Mutating a minibinder against a Clostridium DUF2262 domain-containing protein

The starting design is a helical minibinder of 92 residues, set against a DUF2262 domain-containing protein from Clostridium. All structures and binding outcomes here are model outputs, not measurements.

Target sequence: MESIIIEDNLMGKLQYKKENWNKIDPIKYYLNNEEKSIIIEIDIQNGEATEYELGIGGWEADDFDDDELDRHEEYKKQVKFMYKKYIELFSETIKLVRDIIIEDYNTFIQETSKEEVIRIIGEENYKCIANNKDKVFDLITLQKATIFNKRIRIIGECKWYINNEFGINLWKDDSYNIGNLDTIY

Starting design: MDREKARAVERILRRSEGSIGPVFVRVIREKLREGRMSVEEAGVLAILMRVLENNADREQAEELSAIKRALRDDAIDPEEARRRLLELLATL

Modelled complex:
């Protein structure tokens, strides 16, 4: 099955997949000394379900008007703003992500017995991180970031979460949450 | 009748998965399969949740997550979930 590809002057080549646009080229990043890659998914929809899409659900509006088109264009402008802020300077975003992850690890070890921490992350990792906090990033892989108009959702793997699944939401003001998939979605 | 509508809703669920998450799409599919949610309810809920996921600020996102968990845990039914989602949508 061939894929639909468009070129955006800001975001580059995007491929349509699973109802969203994905940058064809992953972005490389460093949490520590190890180079990794993250997939960037971009939501350029209007962010509102149109009454047309809801025709099966009972919403009653049947046409687009000028206000709907304006909201769609405003949504896309905000998505591009988020892209510029968090993706064009991804190294700055990583600085925020590092701080969030370290704080979350500190909470994890404060709220969990040492015996249980060692069972979850292993004694070698526990000791290594105690000697060098940057070793916490050996337990982390960022896999995908999804760009919306008001936030960015980053998902990945983290050894102290169930099934190694975790994520971080970042809003425009750099407020955030972090947690398992129930927290993030 | 109960044919093409079901296919349309399945497309909506697939389209919404990136926004509302695979876990919660699975919750909707399970409730559909068990007859605890109608096809029409599933489509509406998926679209409302997608809109809210895409447009919520942090406090609104926390409320959305609470509604999703309540529905998953059967603390509310689909009609109550829809009502709360519409109330939340009005705050955007």
């Amino acid at each position: 099955m061939e894929s639909i590809i468009i070129e955006d002057n800001l975001m580059g080549k995007l491929q349509y997949k699973k109802e969203n646009w994905n940058k064809i080229d992953p972005i490389k990043y460093y949490l520590n000394n190890e180079e990794k890659s993250i997939i960037i998914e971009i939501d350029i929809q209007n962010g509102e379900a149109t009454e047309y899409e809801l025709g099966i659900g009972g919403w009653e509006a049947d046409d687009f008007d000028d206000d709907e088109l304006d909201r769609h264009e405003e949504y896309k402008k905000q998505v591009k703003f988020m892209y510029k802020k968090y993706i064009e300077l991804f190294s700055e975003t990583i600085k925020l992500v590092r701080d969030i992850i370290i704080e979350d690890y500190n909470t994890f070890i404060q709220e969990t017995s040492k015996e249980e921490v060692i069972r979850i992350i292993g004694e070698e990792n526990y000791k290594c991180i105690a000697n060098n906090k940057d070793k916490v990033f050996d337990l982390i892989t960022l896999q995908k970031a999804t760009i919306f108009n008001k936030r960015i959702r980053i998902i990945g793997e983290c050894k102290w979460y169930i099934n190694n699944e975790f994520g971080i939401n970042l809003w425009k003001d750099d407020s955030y949450n972090i947690g398992n998939l129930d927290t993030i979605y | 009748m109960d044919r093409e509508k079901a296919r349309a809703v399945e497309r909506i669920l697939r389209r919404s998965e990136g926004s509302i998450g695979p876990v919660f799409v699975r919750v909707i599919r399970e409730k559909l399969r068990e007859g605890r949610m109608s096809v029409e309810e599933a489509g509406v809920l998926a679209i409302l949740m997608r809109v809210l996921e895409n447009n919520a600020d942090r406090e609104q996102a926390e409320e959305l997550s609470a509604i999703k968990r309540a529905l998953r845990d059967d603390a509310i039914d689909p009609e109550e979930a829809r009502r709360r989602l519409l109330e939340l949508l009005a705050t955007l």

The binder meets the target mainly through helices 1, 3 and 4. On helix 1, the backbones of G18 and S19 hydrogen-bond to target R153. On helix 3, E53 forms salt bridges with target R151 and R153, while N54 and N55 reach target F148 to K150. Binder A56, R58 and A61 surround target W171. Further along helix 4, S65 and K68 meet target Y185, and R72 pairs with target D182. Each mutant is built on the template, the best design so far, and compared with it.

1. R14E reverses a charge on helix 1, where the arginine only grazes target E19. Taken alone, the mutant is predicted to bind about as tightly as the template. E14 finds no lasting partner, and the binder moves enough for its I47 to leave target L54. Neither lost contact seems to matter much here. The template stays.

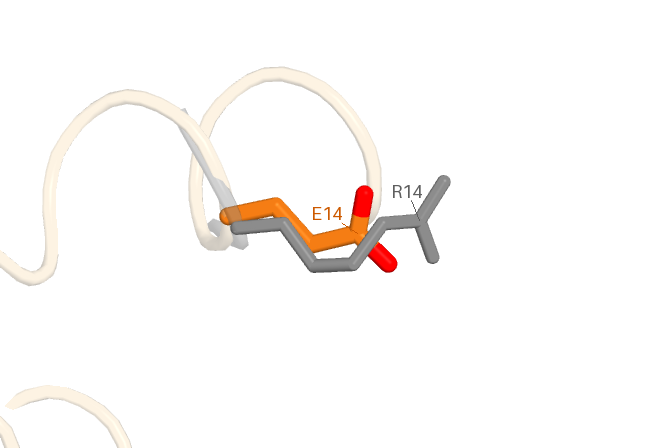
R14E, with no target residue near enough to draw; in the close-ups, old side chains are gray, new ones orange and target residues blue. The close-ups each come from a single predicted structure, whose polar contacts are dashed; the text goes by what most predictions agree on, which may be fewer bonds.

2. I12M/V51R/A56Y changes three sites. I12 on helix 1 brushes target E53, V51 on helix 3 rests against target G47, and the loop residue A56 bonds through its backbone to target W171. Following these mutations, the target is expected to be bound worse than by the template. Y56 keeps the bond and leans on target R151 and W171, but M12 and R51 make no stable contact. The binder shifts, breaking the bonds from S19 to target R153 and from N55 to target N149, and bringing R15 near the like-charged target K18. Accommodating the bulky tyrosine may cause this, though no mutant tests it alone. The set is dropped.

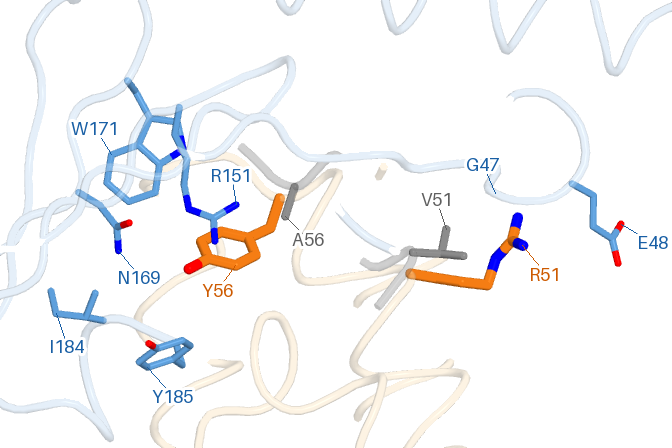
A56Y and V51R, shown with target G47, E48, R151 and W171.

3. I47E/V51I/D57S alters I47 and V51 on helix 3, which lie against target L54 and G47, and the loop residue D57, which skims target W171. The predicted affinity comes out behind the template's. E47 and I51 both lose contact, while S57 remains marginal. The binder settles differently, with new salt bridges from R11 to target E51 and from R15 to target E48, but these apparently do not compensate. A carboxylate is a poor partner for leucine, although mutant 1 loses that same contact at no clear cost. None of the three is kept.

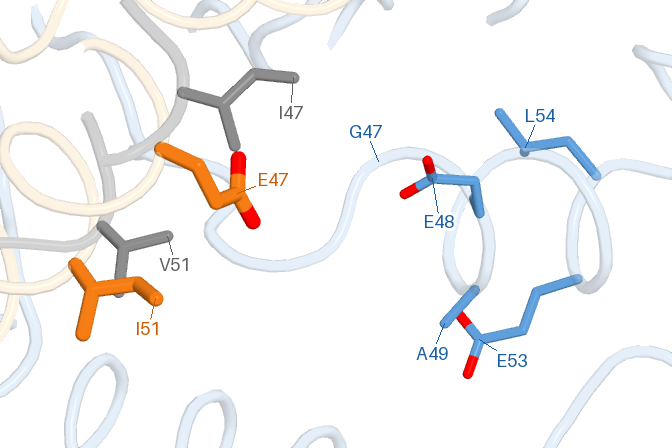
I47E and V51I, shown with target G47, A49, E53 and L54.

4. N54Q lengthens by one methylene a helix 3 side chain that sits against target F148. The mutation leaves modelled binding essentially unchanged. Q54 keeps that contact and reaches far enough to hydrogen-bond to target D43, which binder S19 now also engages. The binder shifts, and I47 leaves target L54. The new bonds may only repay the cost of taking polar groups out of water. The template stays.

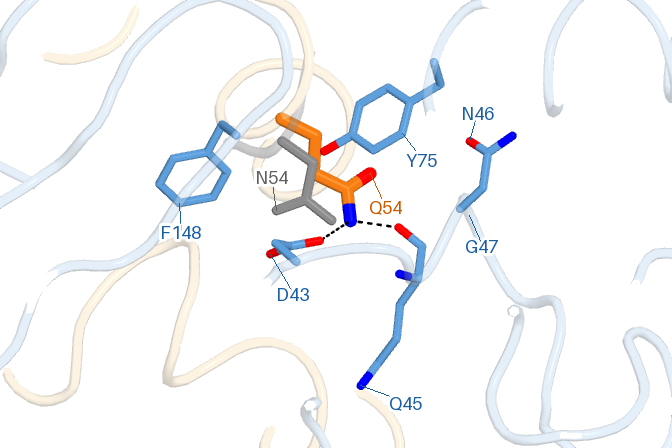
N54Q, shown with target D43, Q45, Y75 and F148.

5. I47V/E53R/R69I shortens the side chain against target L54, reverses the charge paired with target R151 and R153, and replaces a helix 4 arginine that just reaches target D182. Swapped into the template, the set does not appreciably alter predicted binding. In a shifted pose, V47 meets target E53 and I69 has no firm contact. R53 loses the salt bridges and sits near the like-charged target R151, yet keeps its backbone bond to that residue and gains packing and a hydrogen bond with target Y185. The salt bridges therefore look replaceable, at least in this combination. The mutations are not retained.

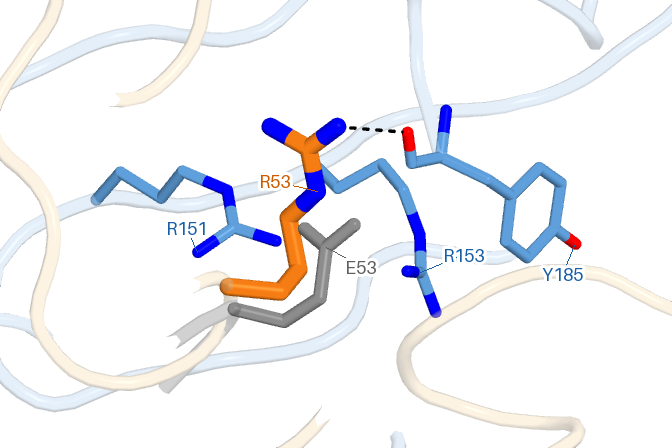
E53R, shown with target R151, R153 and Y185.

6. R14E/I20A/R50Y/E53I replaces binder R14, I20 and R50, which lightly touch target E19, Y185 and Q45 respectively, along with the salt-bridging E53. In the model, this mutant may well bind less tightly than the template. Y50 lies against target Q45 and bonds to its backbone, while I53 keeps the backbone bond to target R151 and meets Y185. E14 has no partner and A20 stays peripheral. As the binder moves, N55 loses its bond to target N149, as in mutant 2, and K68 no longer lies against target Y185. These losses may explain the decline, but no single mutation can be blamed. The template stands.

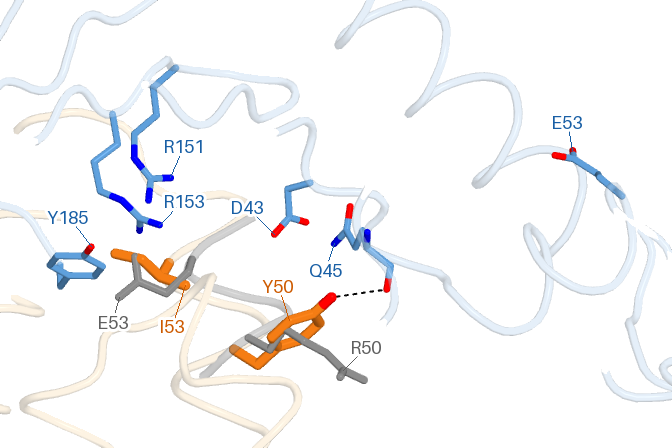
E53I and R50Y, shown with target Q45, R151, R153 and Y185.

7. I20L/A61E/S65Q changes I20, at the fringe of target Y185, and two helix 4 residues: A61 against target W171 and S65, bonded to the backbone of target Y185. With these mutations, the target is predicted to be bound worse. E61 gains a salt bridge to target R151, Q65 bonds to the backbone of target T183 and I184, and L20 remains marginal. However, the binder is displaced, separating P22 from target Y185 and breaking the bond from A56 to target W171. The longer side chains may prop apart a close-fitting surface. The set is discarded.

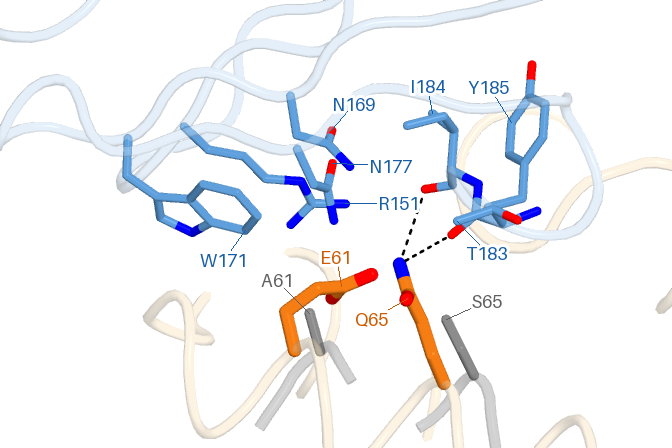
S65Q and A61E, shown with target R151, W171, T183, I184 and Y185.

8. G18S adds a small polar side chain on helix 1, where the glycine bonds through its backbone to target R153. The computed affinity comes out ahead of the template's. S18 hydrogen-bonds to target N20 instead, and binder S19 now lies against target F148, while K68 loses its bond to the backbone of target Y185. A hydroxyl probably suits this polar patch, and serine is also less flexible than glycine. The gain belongs to this one mutation, and the mutant becomes the template.

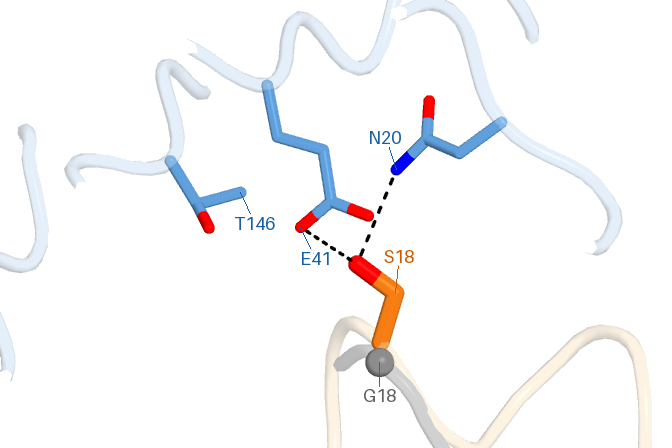
G18S, shown with target N20, E41 and T146.

9. S19A/L64A/L86E removes the hydroxyl from S19, which contacts target F148 and bonds through its backbone to target R153. It also replaces leucines on helices 4 and 5 that make no lasting contact with the target. The combination strengthens predicted binding. A19 keeps both interactions, while A64 and E86 stay out of the interface. The binder repositions, so that N54 trades target F148 for hydrogen bonds to target Y75 and N149. A methyl group plausibly suits the phenyl ring better than a hydroxyl does, but the leucine replacements could also act indirectly. All three are carried forward.

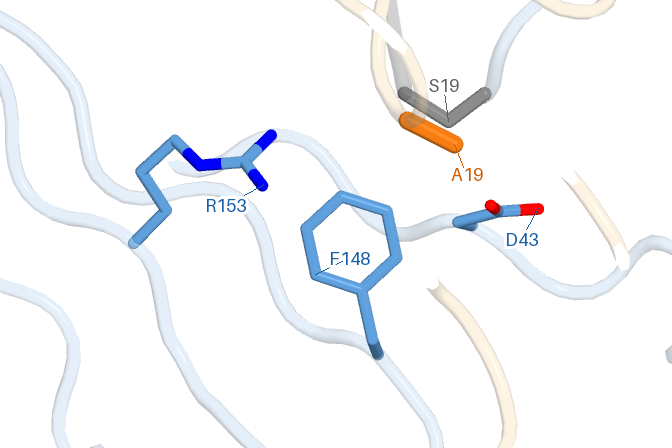
S19A, shown with target D43, F148 and R153.

10. R58L puts a hydrophobic residue at the start of helix 4, where the arginine lies along target W171 and Y176. Swapped into the template, it makes no clear difference to modelled binding. L58 covers the same residues and also target S175 and N177. Elsewhere, R50 bonds to the backbone of target I44, and N54 loses its bond to target Y75. The site seems to need a nonpolar surface, which either leucine or the stem of arginine can supply. The template is unchanged.

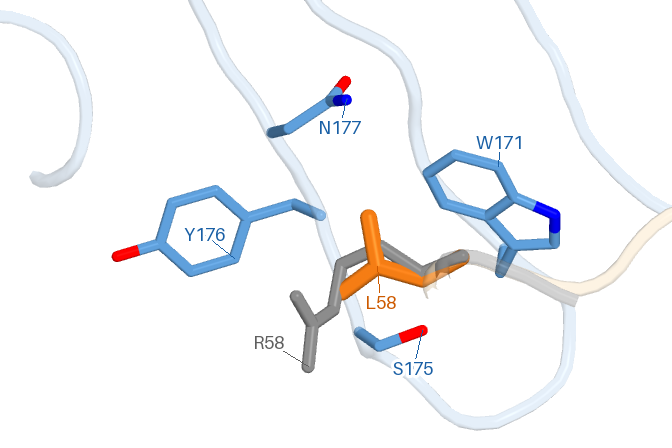
R58L, shown with target W171, S175, Y176 and N177.

11. R50H/V51R/N54Q/R58L combines three previously tried mutations with a new histidine. In the template, R50 bonds to target Q45, V51 has no stable partner, N54 bonds to target Y75 and N149, and R58 lies along target W171 and Y176. The mutant is predicted to bind more tightly than the template. H50 and Q54 both hydrogen-bond to target D43, and Q54 also bonds to target Y75 and the backbone of Q45. R51 rests against target G47, and L58 covers target W171, Y176 and N177. Binder S18 switches from target N20 to E41 and K144.

N54Q and R58L were each neutral alone, and V51R was part of a mutant predicted to be weaker. The gain may therefore come from H50 or from a network around target D43 that needs several mutations together. All four enter the template.

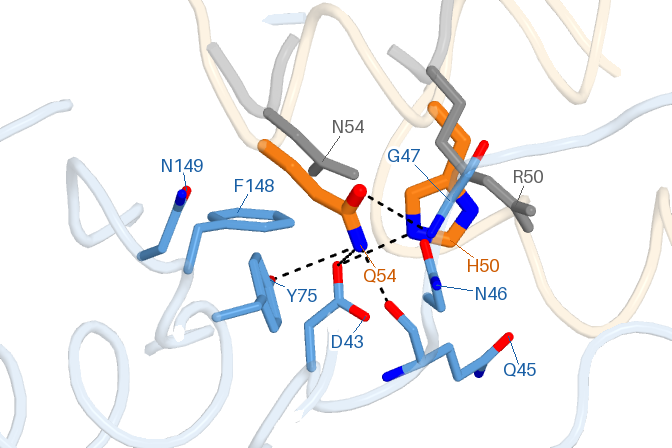
N54Q and R50H, shown with target D43, Q45, Y75 and N149.

12. A8N/R11F/I12V changes the early part of helix 1, where A8 and I12 only brush target L54 and R11 has no firm contact. After these mutations, the target is expected to be bound about as well as by the template. F11 lies against target L54, V12 skims target Y52, and N8 has no partner. This edge of the interface seems to contribute little, even with an added hydrophobic contact. The set is not kept.

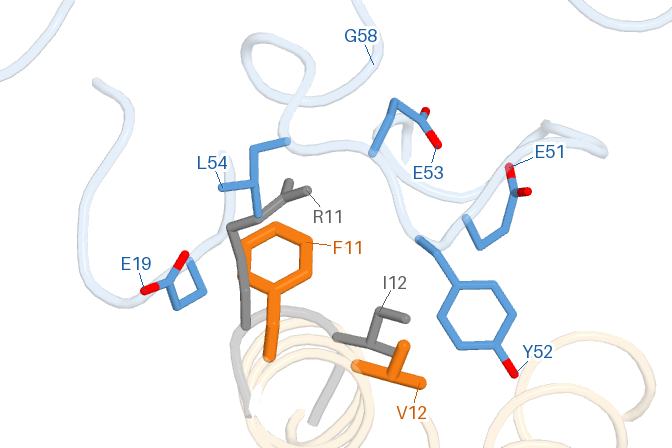
R11F and I12V, shown with target Y52, E53 and L54.

13. E53Q removes the charge that pairs with target R151 and R153 while preserving the side chain's shape. The predicted affinity comes out about even with the template's. Q53 hydrogen-bonds to both arginines and keeps the backbone bond to target R151. Together with mutant 5, this suggests that a long polar side chain is enough here. The template keeps E53.

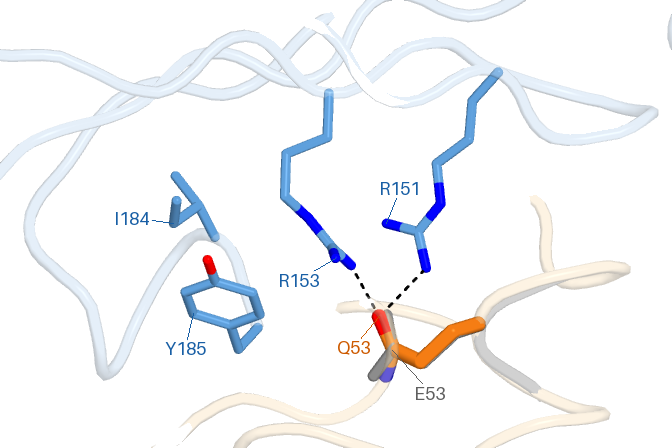
E53Q, shown with target R151, R153 and Y185.

14. S18P/Q54N/A56P introduces two prolines and restores the original asparagine. In the template, S18 bonds to target E41, K144 and R153, Q54 to target D43, Q45 and Y75, and A56 to target W171. The set greatly weakens predicted binding. P18, with neither a hydroxyl nor a backbone NH, makes only glancing contacts. N54 bonds to target Y75 and N149, but both it and H50 are now without a bond to target D43. P56 keeps its backbone bond, while R69 loses contact with target D182. Dismantling both polar networks is the likely cause, though the individual shares are unknown. The template stays.

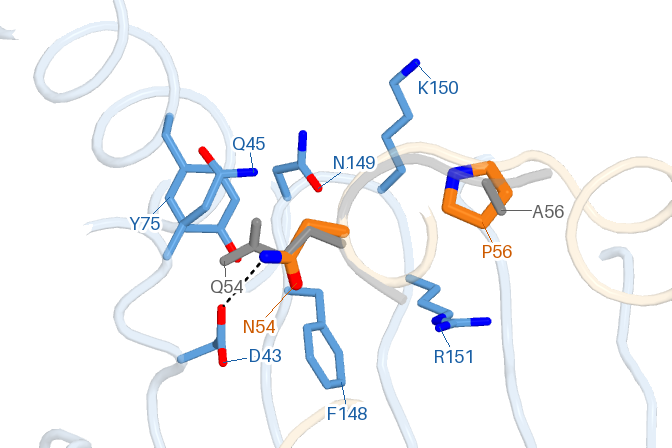
Q54N and A56P, shown with target D43, Q45, Y75 and N149.

15. E40M/R51F/R72E replaces E40 on helix 3, which grazes target L54, R51, which rests against target G47, and R72 on helix 4, which forms a salt bridge with target D182. Swapped into the template, these mutations severely impair modelled binding. M40 and F51 make no lasting contact, and E72 places a negative charge beside target D182. The binder shifts, gaining a salt bridge from R15 to target E48 but losing the bonds from S18 to target K144 and from Q54 to target Y75. Repulsion at position 72 is a plausible cause, although it is not tested separately. The set is dropped.

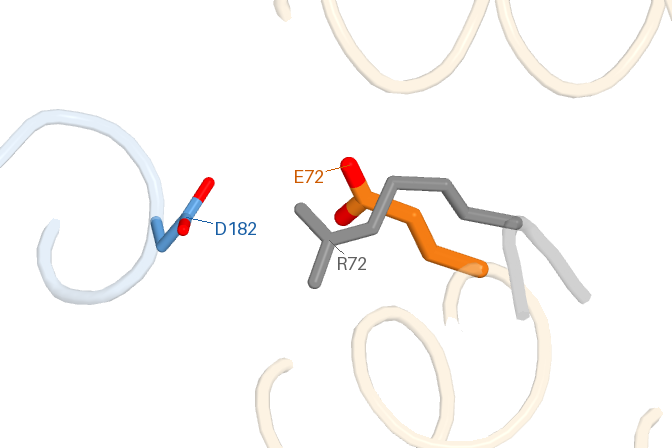
R72E, shown with target D182.

The best design overall is mutant 11, which carries G18S/S19A/R50H/V51R/N54Q/R58L/L64A/L86E. It is predicted to bind far better than the starting design, and its interface is modelled with confidence.

Final design: MDREKARAVERILRRSESAIGPVFVRVIREKLREGRMSVEEAGVLAILMHRLEQNADLEQAEEASAIKRALRDDAIDPEEARRRLEELLATL

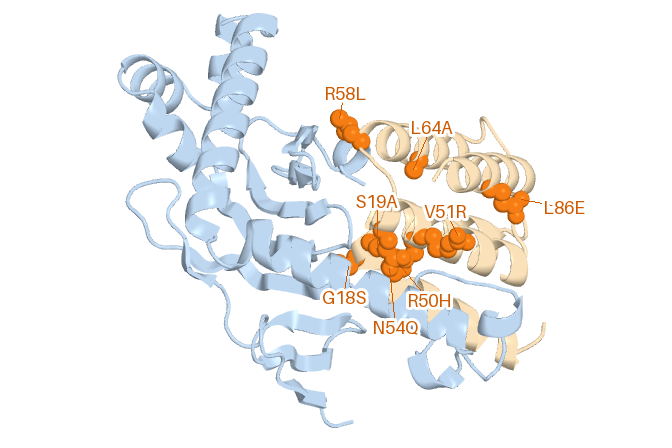
The final complex, with the target pale blue, the binder pale orange and side chains that differ from the start as orange spheres.

The predictions favor a binder that meets this target's polar strands with well-placed hydrogen bonds. Serine at binder position 18, facing target E41 and K144 in the final design, is the only mutation shown to help on its own. Beside it, alanine at 19 fits against target F148. H50 and Q54 are favored as part of a group, converging on target D43, with Q54 also reaching target Y75. Position 53 accepts glutamate or glutamine opposite target R151 and R153, and N55 is best left bonded to target N149. Around target W171 and Y185, the favored arrangement is small residues at 56, 61 and 65, with leucine or arginine at 58. Arginine at 72 complements target D182.

The predictions argue against proline at 18, bulkier residues at 56, 61 and 65, and an acid at 47 or 72, although each was tested only alongside other mutations. New salt bridges or hydrophobic contacts at the edge of the site bring no predicted gain in these mutants, so the favored designs are those that preserve and extend the central hydrogen bonds.